# A nanobody against a DUF4166 domain-containing protein

The target is a DUF4166 domain-containing protein from an Alphaproteobacteria bacterium.

Target sequence: MRLEPAIRERFEHDPQEGEVVAYRGTMHMVRRSKAGWLFAQLTRIIGNPLTPYAGTDVPMDVELTKRRGRSGVYWKRVYYYAGRRPFTVVSVKKESKSGEMLECVGGGFGMVLNVTEENAALHFRSRSFFWQLGRLRVRLPRWLAPGETHVVHEDIGEGNFLFRLSMVHDQLGETFFQEGVFRQVGTARPKDSAPA

Starting nanobody, numbered sequentially like the target: QVQLQESGGGLVQPGGSLRLSCAASGSISDMYLIGWYRQVPGKERELVATISLTGVTFFADSARGRFTISRGNAKNTVYLQMNNLKPEDTAVYYCWSRDISNPTESTWGQGTQVTVSS

Modelled complex:
Amino acid sequence: MRLEPAIRERFEHDPQEGEVVAYRGTMHMVRRSKAGWLFAQLTRIIGNPLTPYAGTDVPMDVELTKRRGRSGVYWKRVYYYAGRRPFTVVSVKKESKSGEMLECVGGGFGMVLNVTEENAALHFRSRSFFWQLGRLRVRLPRWLAPGETHVVHEDIGEGNFLFRLSMVHDQLGETFFQEGVFRQVGTARPKDSAPA
Amino acid sequence: QVQLQESGGGLVQPGGSLRLSCAASGSISDMYLIGWYRQVPGKERELVATISLTGVTFFADSARGRFTISRGNAKNTVYLQMNNLKPEDTAVYYCWSRDISNPTESTWGQGTQVTVSS
């Protein structure tokens, strides 16, 4: 189900080319099951779409950018686990030609999202999982994914949001759960090209 | 199930102070996030302040600089110190928490009225 355009605009944080829309916050809970850990380790080969680590009060930076010549908005999430090097997750949120919201990760993998608004929160729920090669998109069996994905962006006023993510596998149960509170720290031009 | 009980609300003049307390029936060490929302009649609840297990705080912009939040883990109580109160702060204040064991559900208190009269 597509959102009304006015609601989408209220919750969308689209950067212009060369801009960074940045958030800073704390993930008060980051956990995963043993199955979640295994999914995270196996998916390292497609660009670290899942964090294998857990913690409480994990500092996190979120940067949204639009890259030249590429469709969609890139979401860079950097987890700062105590005693570890920062862990970076990158994904792309984009709209298909038919109006579907997609979240794409490396290796051609992604999911189709249903987006709804309820109780001052934006809900993204996975509808299907896919692998894409060129123009061919292949639907993946549900058991190959870490689970049904539900992301909530709750508006808590003044450009701030509460973020919650859960993934629940039909057989394995909860594989991932995360929740954090974030403040927008502005729109800024990126620092001169440091590699990720 | 943990229950939350607020106290400390009341009537205060502008520029005054109040201290709200939220007593939990169980250990607040199991609550990875606990804090306060407020609701003005006819409006949605809004977050005022939170405090995490390790003491990381968050404040709404309207509360920053005027409010402080703290945990009394030995007393299973969270405190919201509200200073320099304004008529805009008039609302019902609700204690709120997220528990490690059941993180998809919020626990809410009954609410306590704060009235700042001009």
């Amino acid at each position: 189900m597509r959102l009304e355009p006015a609601i989408r605009e209220r919750f969308e944080h689209d950067p212009q080319e060369g801009e960074v829309v940045a958030y800073r916050g704390t993930m008060h809970m980051v956990r995963r099951s043993k199955a979640g850990w295994l999914f995270a380790q196996l998916t390292r080969i497609i660009g670290n779409p899942l964090t294998p680590y857990a913690g409480t009060d994990v500092p996190m930076d979120v940067e949204l950018t639009k890259r030249r010549g590429r469709s969609g908005v890139y979401w860079k999430r950097v987890y700062y686990y105590a005693g570890r090097r920062p862990f970076t997750v990158v994904s792309v949120k984009k709209e298909s030609k038919s109006g579907e919201m997609l979240e794409c990760v490396g290796g051609g993998f992604g999911m189709v999202l249903n987006v709804t608004e309820e109780n001052a929160a934006l809900h993204f729920r996975s509808r299907s999982f896919f692998w894409q090669l060129g123009r061919l998109r292949v639907r993946l069996p549900r058991w190959l994914a870490p689970g049904e994905t539900h992301v909530v962006h709750e508006d808590i006023g003044e450009g701030n949001f509460l973020f919650r993510l859960s993934m629940v596998h039909d057989q394995l149960g909860e594989t991932f759960f995360q929740e954090g509170v974030f403040r927008q720290v502005g729109t800024a031009r990126p620092k001169d090209s440091a590699p990720a | 199930q943990v229950q939350l009980q607020e106290s400390g609300g009341g009537l205060v003049q502008p520029g005054g102070s109040l201290r709200l307390s939220c007593a939990a029936s169980g250990s607040i060490s199991d609550m990875y996030l606990i804090g306060w929302y407020r609701q003005v009649p006819g409006k949605e609840r809004e977050l005022v302040a939170t405090i995490s297990l390790t003491g990381v705080t968050f404040f709404a912009d309207s509360a920053r600089g005027r409010f402080t939040i703290s945990r009394g883990n030995a007393k299973n109580t969270v405190y919201l110190q509200m200073n320099n109160l304004k008529p805009e702060d008039t609302a019902v204040y609700y204690c709120w928490s997220r528990d490690i064991s059941n993180p998809t559900e919020s626990t809410w208190g009954q609410g306590t009225q704060v009235t700042v009269s001009s």

All structures and outcomes described here are model predictions, and none comes from an experiment.

## CDR3 and CDR2 at the target's Arg31 and Asp57

In this model, I100S appears to leave the binder better at binding the target. In CDR3, Ile100 rests against the target's Met29 and makes a backbone hydrogen bond to Arg31. The small, polar serine keeps the bond and gives up the packing, so the contacts alone do not explain the gain. This mutant becomes the working design.

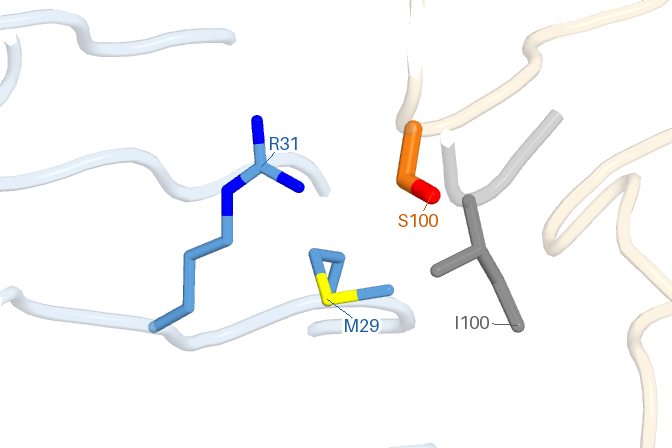
I100S beside the target's Met29 and Arg31, with the old side chain gray, the new one orange and target residues blue. Only one of the repeated predictions is pictured each time, with dashes for its possible hydrogen bonds; some don't hold up in repeat predictions, and the text doesn't count them.

The mutant with F59W and S100D is predicted to bind less avidly than the working design. Trp59 in CDR2 retains the backbone hydrogen bond to the target's Arg183, while Asp100 trades its backbone bond to Arg31 for a salt bridge. Elsewhere, the binder's Ser52 stops packing on His28 and Thr54 loses its backbone bond to Asp57. These losses may outweigh the new charge pair, and neither mutation is kept.

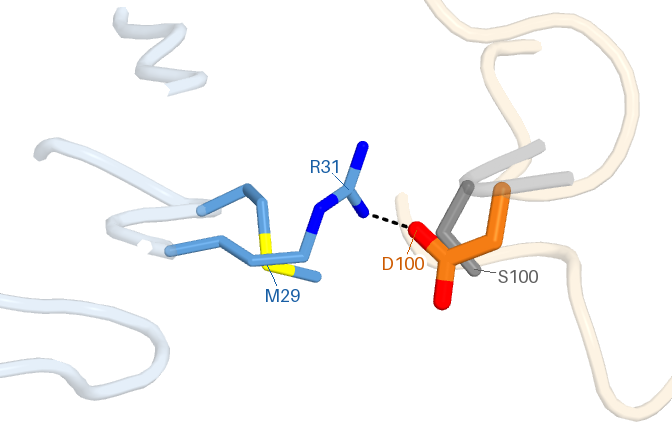
S100D with the target's Met29 and Arg31.

With S52G and L53I together in CDR2, predicted binding improves. Ser52 lies against the target's His28 and hydrogen-bonds to Asp57, whereas glycine only grazes them. Its neighbor does the reverse: Leu53 hardly reaches Asp57, but Ile53 bonds to it through the backbone and packs against Thr56. Glycine may let the loop settle differently, though the two effects are not separated. Both mutations join the working design.

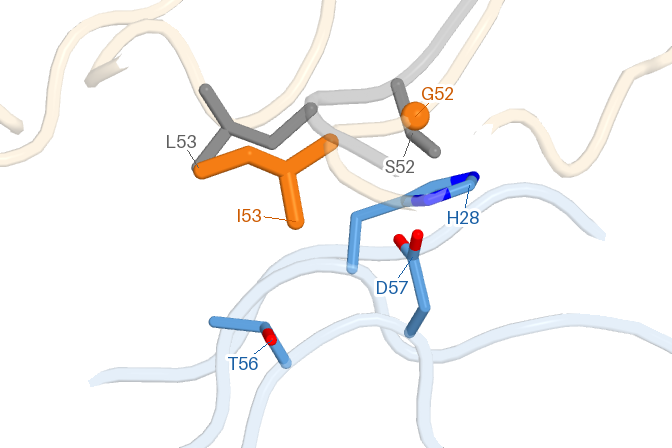
S52G and L53I with the target's His28, Thr56 and Asp57.

## CDR1 and the target's His28 and Glu179

After Y32E and R98P, the expected affinity is far lower, and the model cannot place the binder with confidence. In the working design, Tyr32 of CDR1 lies across the target's His28, Met29 and Glu179 and hydrogen-bonds to Glu179, which also forms a salt bridge with Arg98 of CDR3. The mutations remove both partners of this carboxylate and introduce a like charge nearby. Either could be costly, and both are dropped.

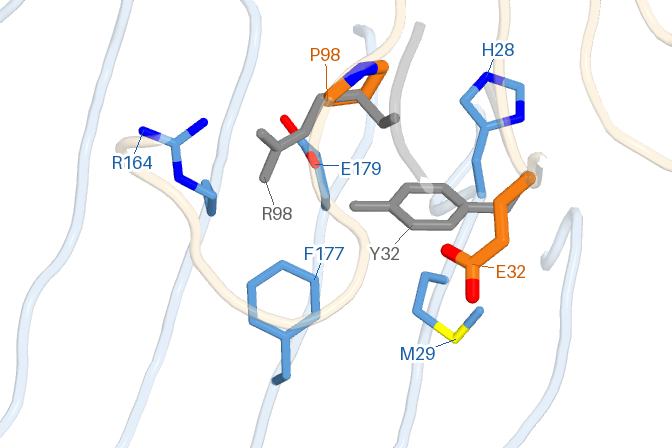
Y32E and R98P overlaid on the working design's pose, near the target's His28, Met29, Arg164 and Glu179.

Carrying L33Q, the binder is predicted to attach much less firmly, with no dependable pose. Leu33 in CDR1 packs against the target's His28. Glutamine is of similar size but ends in a polar amide, which may be poorly satisfied where a hydrocarbon fits. Leucine stays.

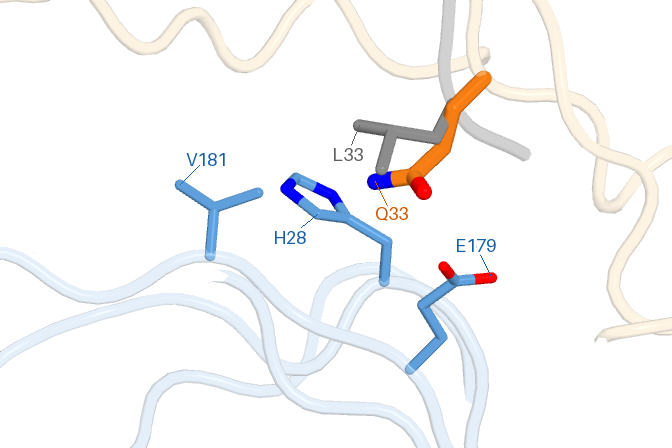
L33Q overlaid on the working design's pose, near the target's His28, Glu179 and Val181.

For predicted binding, the combination of Y32R and L33F is very harmful, and the binding mode becomes uncertain. Arginine could in principle pair with the target's Glu179, but it lacks the ring that Tyr32 lays against His28 and Met29. Phenylalanine simultaneously adds bulk where Leu33 meets His28. This mutant cannot apportion the damage, and it is set aside.

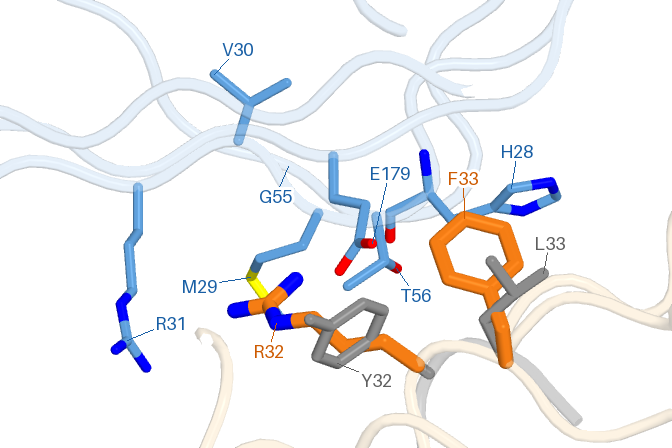
Y32R and L33F overlaid on the working design's pose, near the target's His28, Met29, Arg31 and Glu179.

## Along the CDR2 and CDR3 loops

In the model, G52S with S100R appears to leave the binder much worse at binding, without a reliable pose. Serine returns to a position beside the target's His28 and Asp57, and arginine brings a positive charge to the residue that bonds to Arg31. Since earlier designs accommodate Ser52, repulsion between the arginines is plausible, but serine is otherwise untested next to Ile53. Neither mutation is adopted.

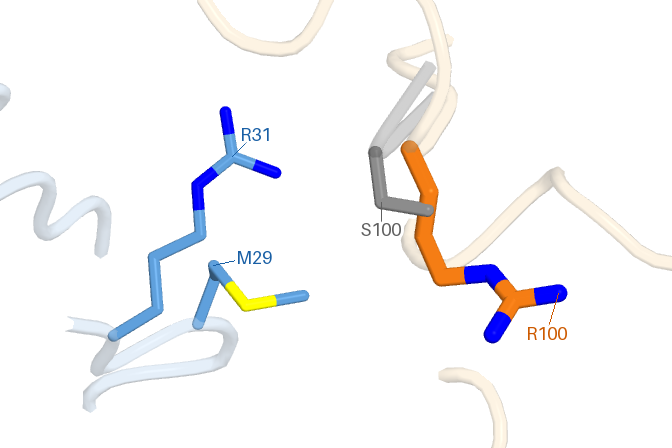
S100R overlaid on the working design's pose, near the target's Met29 and Arg31.

The mutant with V56E and F58V is expected to bind far less avidly than the working design. Glu56 still touches the target's Thr26 and Asp57, now setting one acid beside another. Phe58 spans Ile156, Asn160, Val181 and Arg183, of which the shorter valine reaches only Val181.

The framework contacts change too. The binder's Tyr37 loses its hydrogen bond to Glu154, Glu44 its salt bridge to Arg10, and Asp61 its packing on Glu158. Leu47 gains contact with Asn160, but Glu46 comes close to the like-charged Glu158. Lost aromatic coverage and charge repulsion may both contribute, and the working design is unchanged.

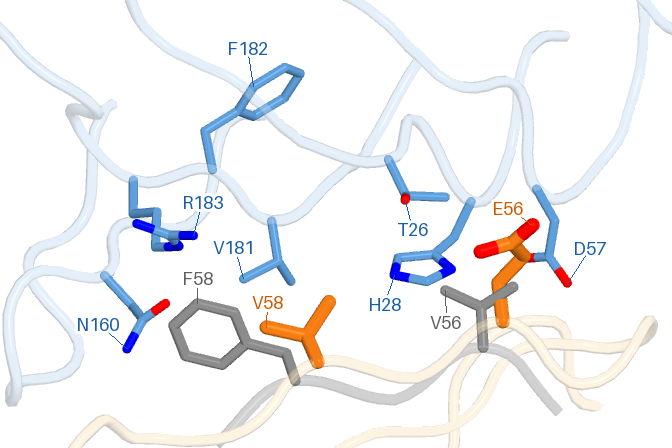
V56E and F58V with the target's Thr26, Asp57, Asn160, Val181 and Arg183.

With T54V, computed binding worsens sharply and no trustworthy pose emerges. Thr54 in CDR2 packs against the target's Asp57 and hydrogen-bonds to it through both backbone and side chain. Valine has nearly the same shape, with a methyl in place of the hydroxyl, so the likely cause is the loss of a hydrogen-bond donor to the carboxylate. Threonine is retained.

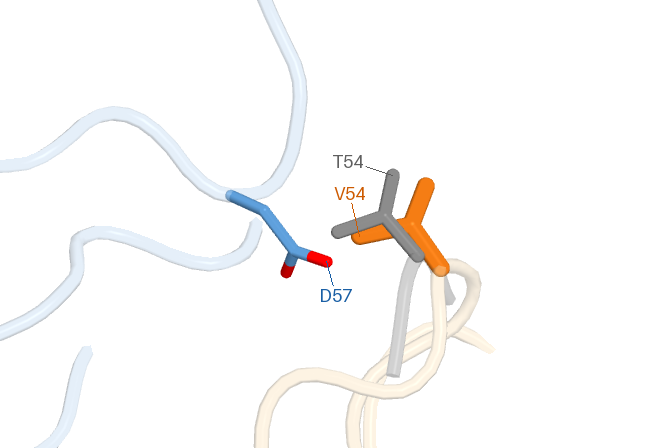
T54V overlaid on the working design's pose, beside the target's Asp57.

After S100Y and P103V in CDR3, the predicted affinity is about the same. Tyr100 keeps the backbone bond to the target's Arg31 and adds packing on Met29 and Thr56. Val103 preserves proline's contact with Phe177 but loses that with Arg31. The effects may cancel or may each be small, and the mutant is not carried forward.

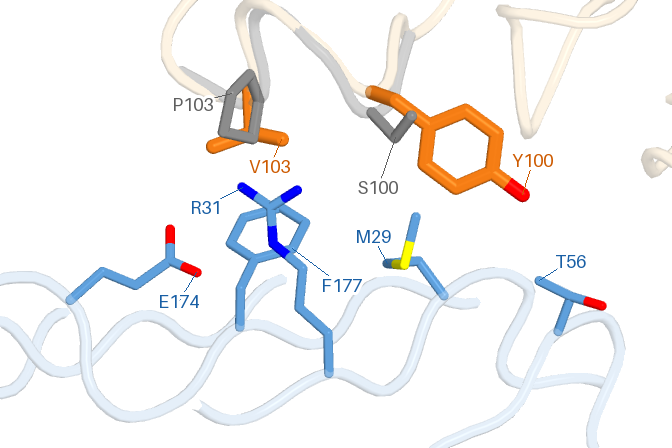
S100Y and P103V with the target's Met29, Arg31, Thr56 and Phe177.

Carrying I53T, the binder is expected to attach with roughly equal firmness. Threonine gives up isoleucine's packing on the target's Thr56 but maintains the backbone hydrogen bond to Asp57. That packing therefore seems to contribute little. The working design keeps Ile53.

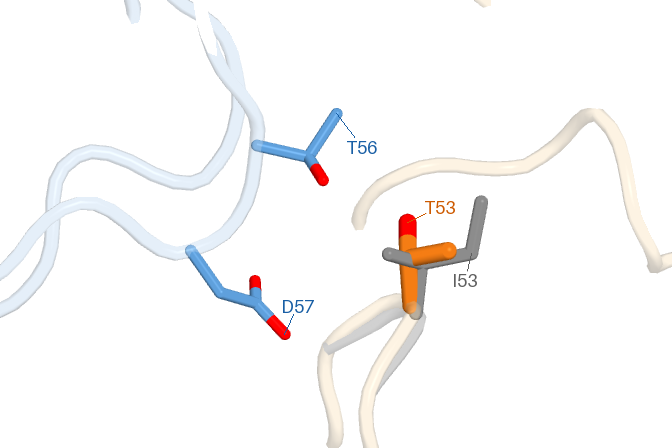
I53T with the target's Thr56 and Asp57.

For modelled binding, G52N is strongly detrimental and leaves the pose unresolved. Gly52 sits just within reach of the target's His28 and Asp57. The gap holds a serine in the starting design, but the larger asparagine may crowd it or disturb the adjacent bonds to Asp57. Glycine stays.

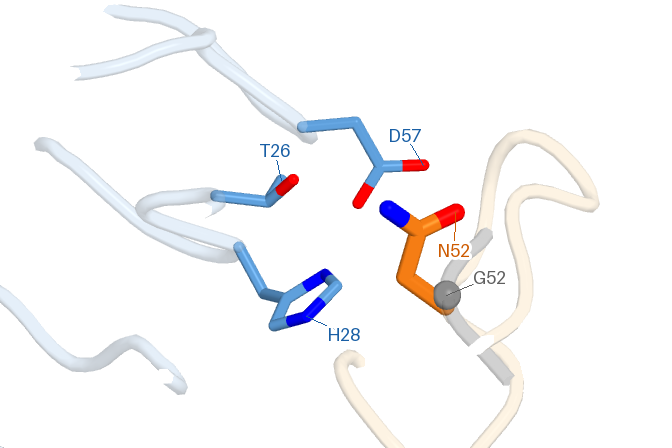
G52N overlaid on the working design's pose, near the target's Thr26, His28 and Asp57.

## Binder positions 32, 33 and 53

In this model, L33F alone appears to leave the binder worse at binding. Phenylalanine keeps leucine's contact with the target's His28 and extends to Leu162, Glu179 and Val181. However, the binder's Tyr37 loses its hydrogen bond to Glu154, and Pro103 no longer packs on Arg31. The ring may gain local contact by displacing other parts of the interface, and it is not adopted.

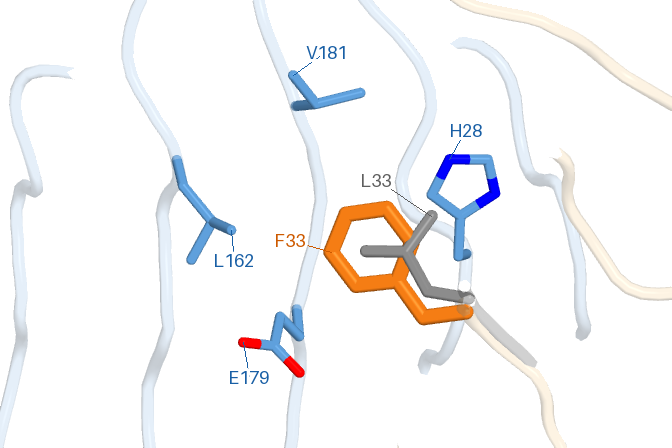
L33F with the target's His28, Leu162, Glu179 and Val181.

The L33D mutant is predicted to bind far less avidly than the working design, and its placement is uncertain. Aspartate replaces leucine's nonpolar contact with the target's His28 by a charge that would be costly to shield from water. Together with glutamine and phenylalanine, it suggests that the site prefers a hydrophobic side chain of moderate size. Leu33 remains.

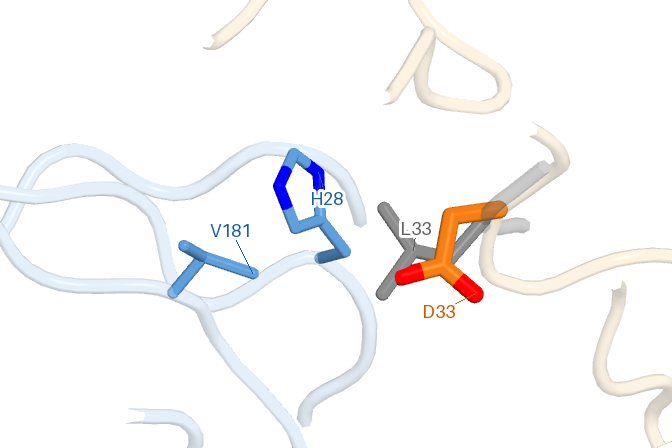
L33D overlaid on the working design's pose, near the target's His28 and Val181.

With I53S, predicted binding holds. Like threonine, serine loses the packing on the target's Thr56 and preserves the backbone bond to Asp57, so the main chain seems to do the work here. This hints that Gly52 matters to the earlier gain from S52G and L53I, although that mutation is never tested alone. With no advantage for serine, Ile53 stays.

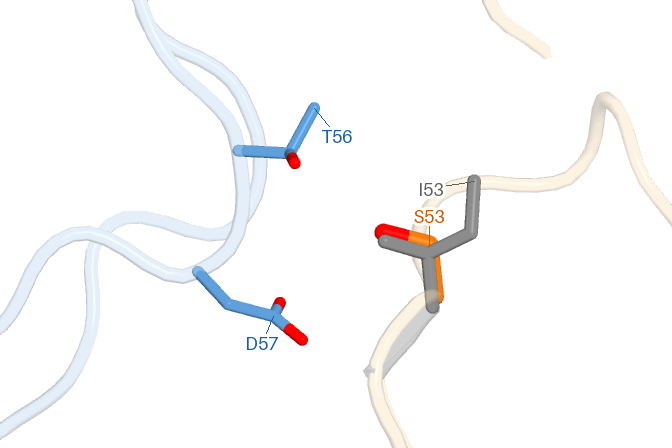
I53S with the target's Thr56 and Asp57.

After Y32D, the computed affinity is much lower, and the model settles on no convincing pose. Aspartate is too short to reproduce tyrosine's packing on the target's His28 and Met29, and it replaces a hydrogen-bond donor to Glu179 with a like charge. This single mutation shows that altering Tyr32 can by itself unsettle the predicted complex. It is discarded.

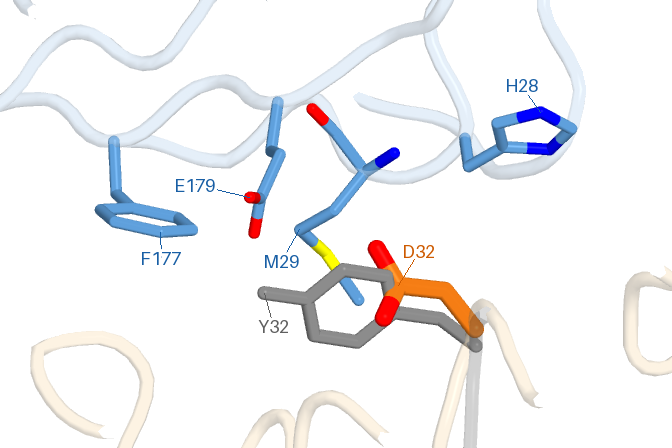
Y32D overlaid on the working design's pose, near the target's His28, Met29, Phe177 and Glu179.

Carrying Y32V and L33F, the binder is predicted to attach far less firmly, with its orientation in doubt. Valine offers neither tyrosine's broad face for the target's His28 and Met29 nor its hydroxyl for Glu179. Because L33F alone still yields a pose, losing Tyr32 probably adds to the damage even when the replacement is uncharged. The pair is not kept.

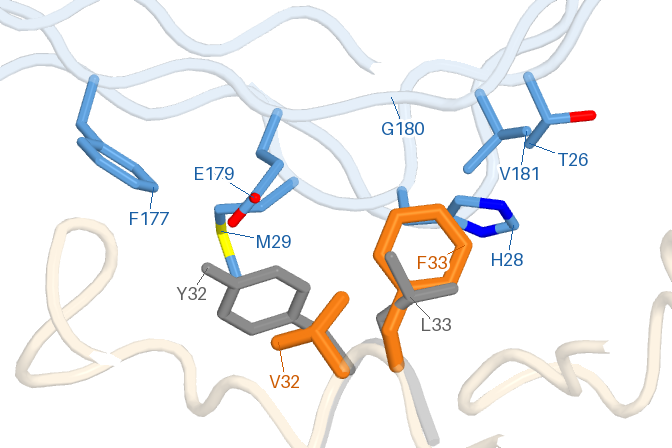
Y32V and L33F overlaid on the working design's pose, near the target's His28, Met29, Glu179 and Val181.

For predicted binding, Y32E combined with L33Q is severely harmful, again without a secure pose. Both CDR1 residues that pack against the target's His28 give way to more polar ones, and Glu32 would bring an acid near Glu179. L33Q alone already has a large predicted cost, so the glutamate's share is unknown. The working design stands.

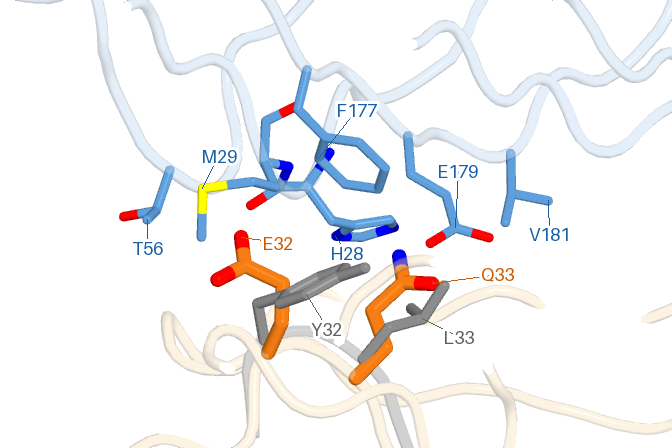
Y32E and L33Q overlaid on the working design's pose, near the target's His28, Met29, Glu179 and Val181.

## The interface as a whole

The best design carries S52G, L53I and I100S. It is predicted to bind far better than the starting nanobody, and its interface is modelled with confidence.

Final sequence: QVQLQESGGGLVQPGGSLRLSCAASGSISDMYLIGWYRQVPGKERELVATIGITGVTFFADSARGRFTISRGNAKNTVYLQMNNLKPEDTAVYYCWSRDSSNPTESTWGQGTQVTVSS

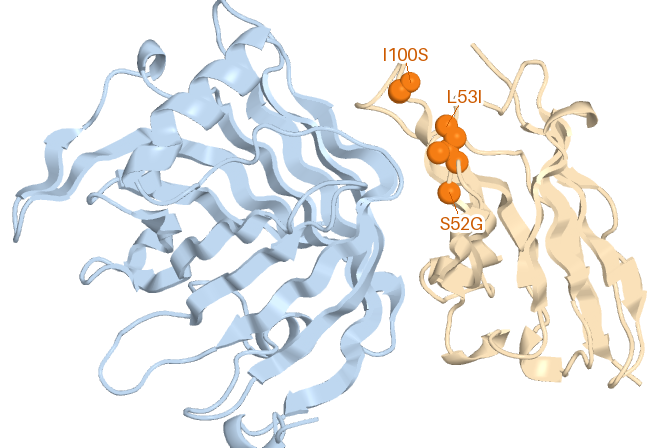
The final complex, with the target pale blue, the binder pale orange and the side chains that differ from the start as orange spheres.

The predictions favor keeping three binder residues in particular. Tyr32 supplies a ring for the target's His28 and Met29 and a hydroxyl for Glu179. Leu33 supplies a medium-sized hydrophobic contact with His28, and Thr54 a hydroxyl for Asp57. They also favor retaining Val56 beside Asp57, aromatic Phe58 across Ile156 and Val181, and positive Arg98 at Glu179, although these are changed only in double mutants. The framework adds polar links from Tyr37 to Glu154, Glu44 to Arg10 and Asp61 to Arg183, none tested directly.

Position 52 appears best kept very small. Positions 53 and 100 act largely through backbone bonds to the target's Asp57 and Arg31: isoleucine, threonine and serine serve about equally at 53, and serine does better than isoleucine at 100. The predictions argue against replacing Tyr32, against polar or bulkier residues at 33, and against removing the hydroxyl at 54. More tentatively, they disfavor new like charges beside the target's Glu179, Asp57 or Arg31, and any added contact that comes at the expense of existing hydrogen bonds.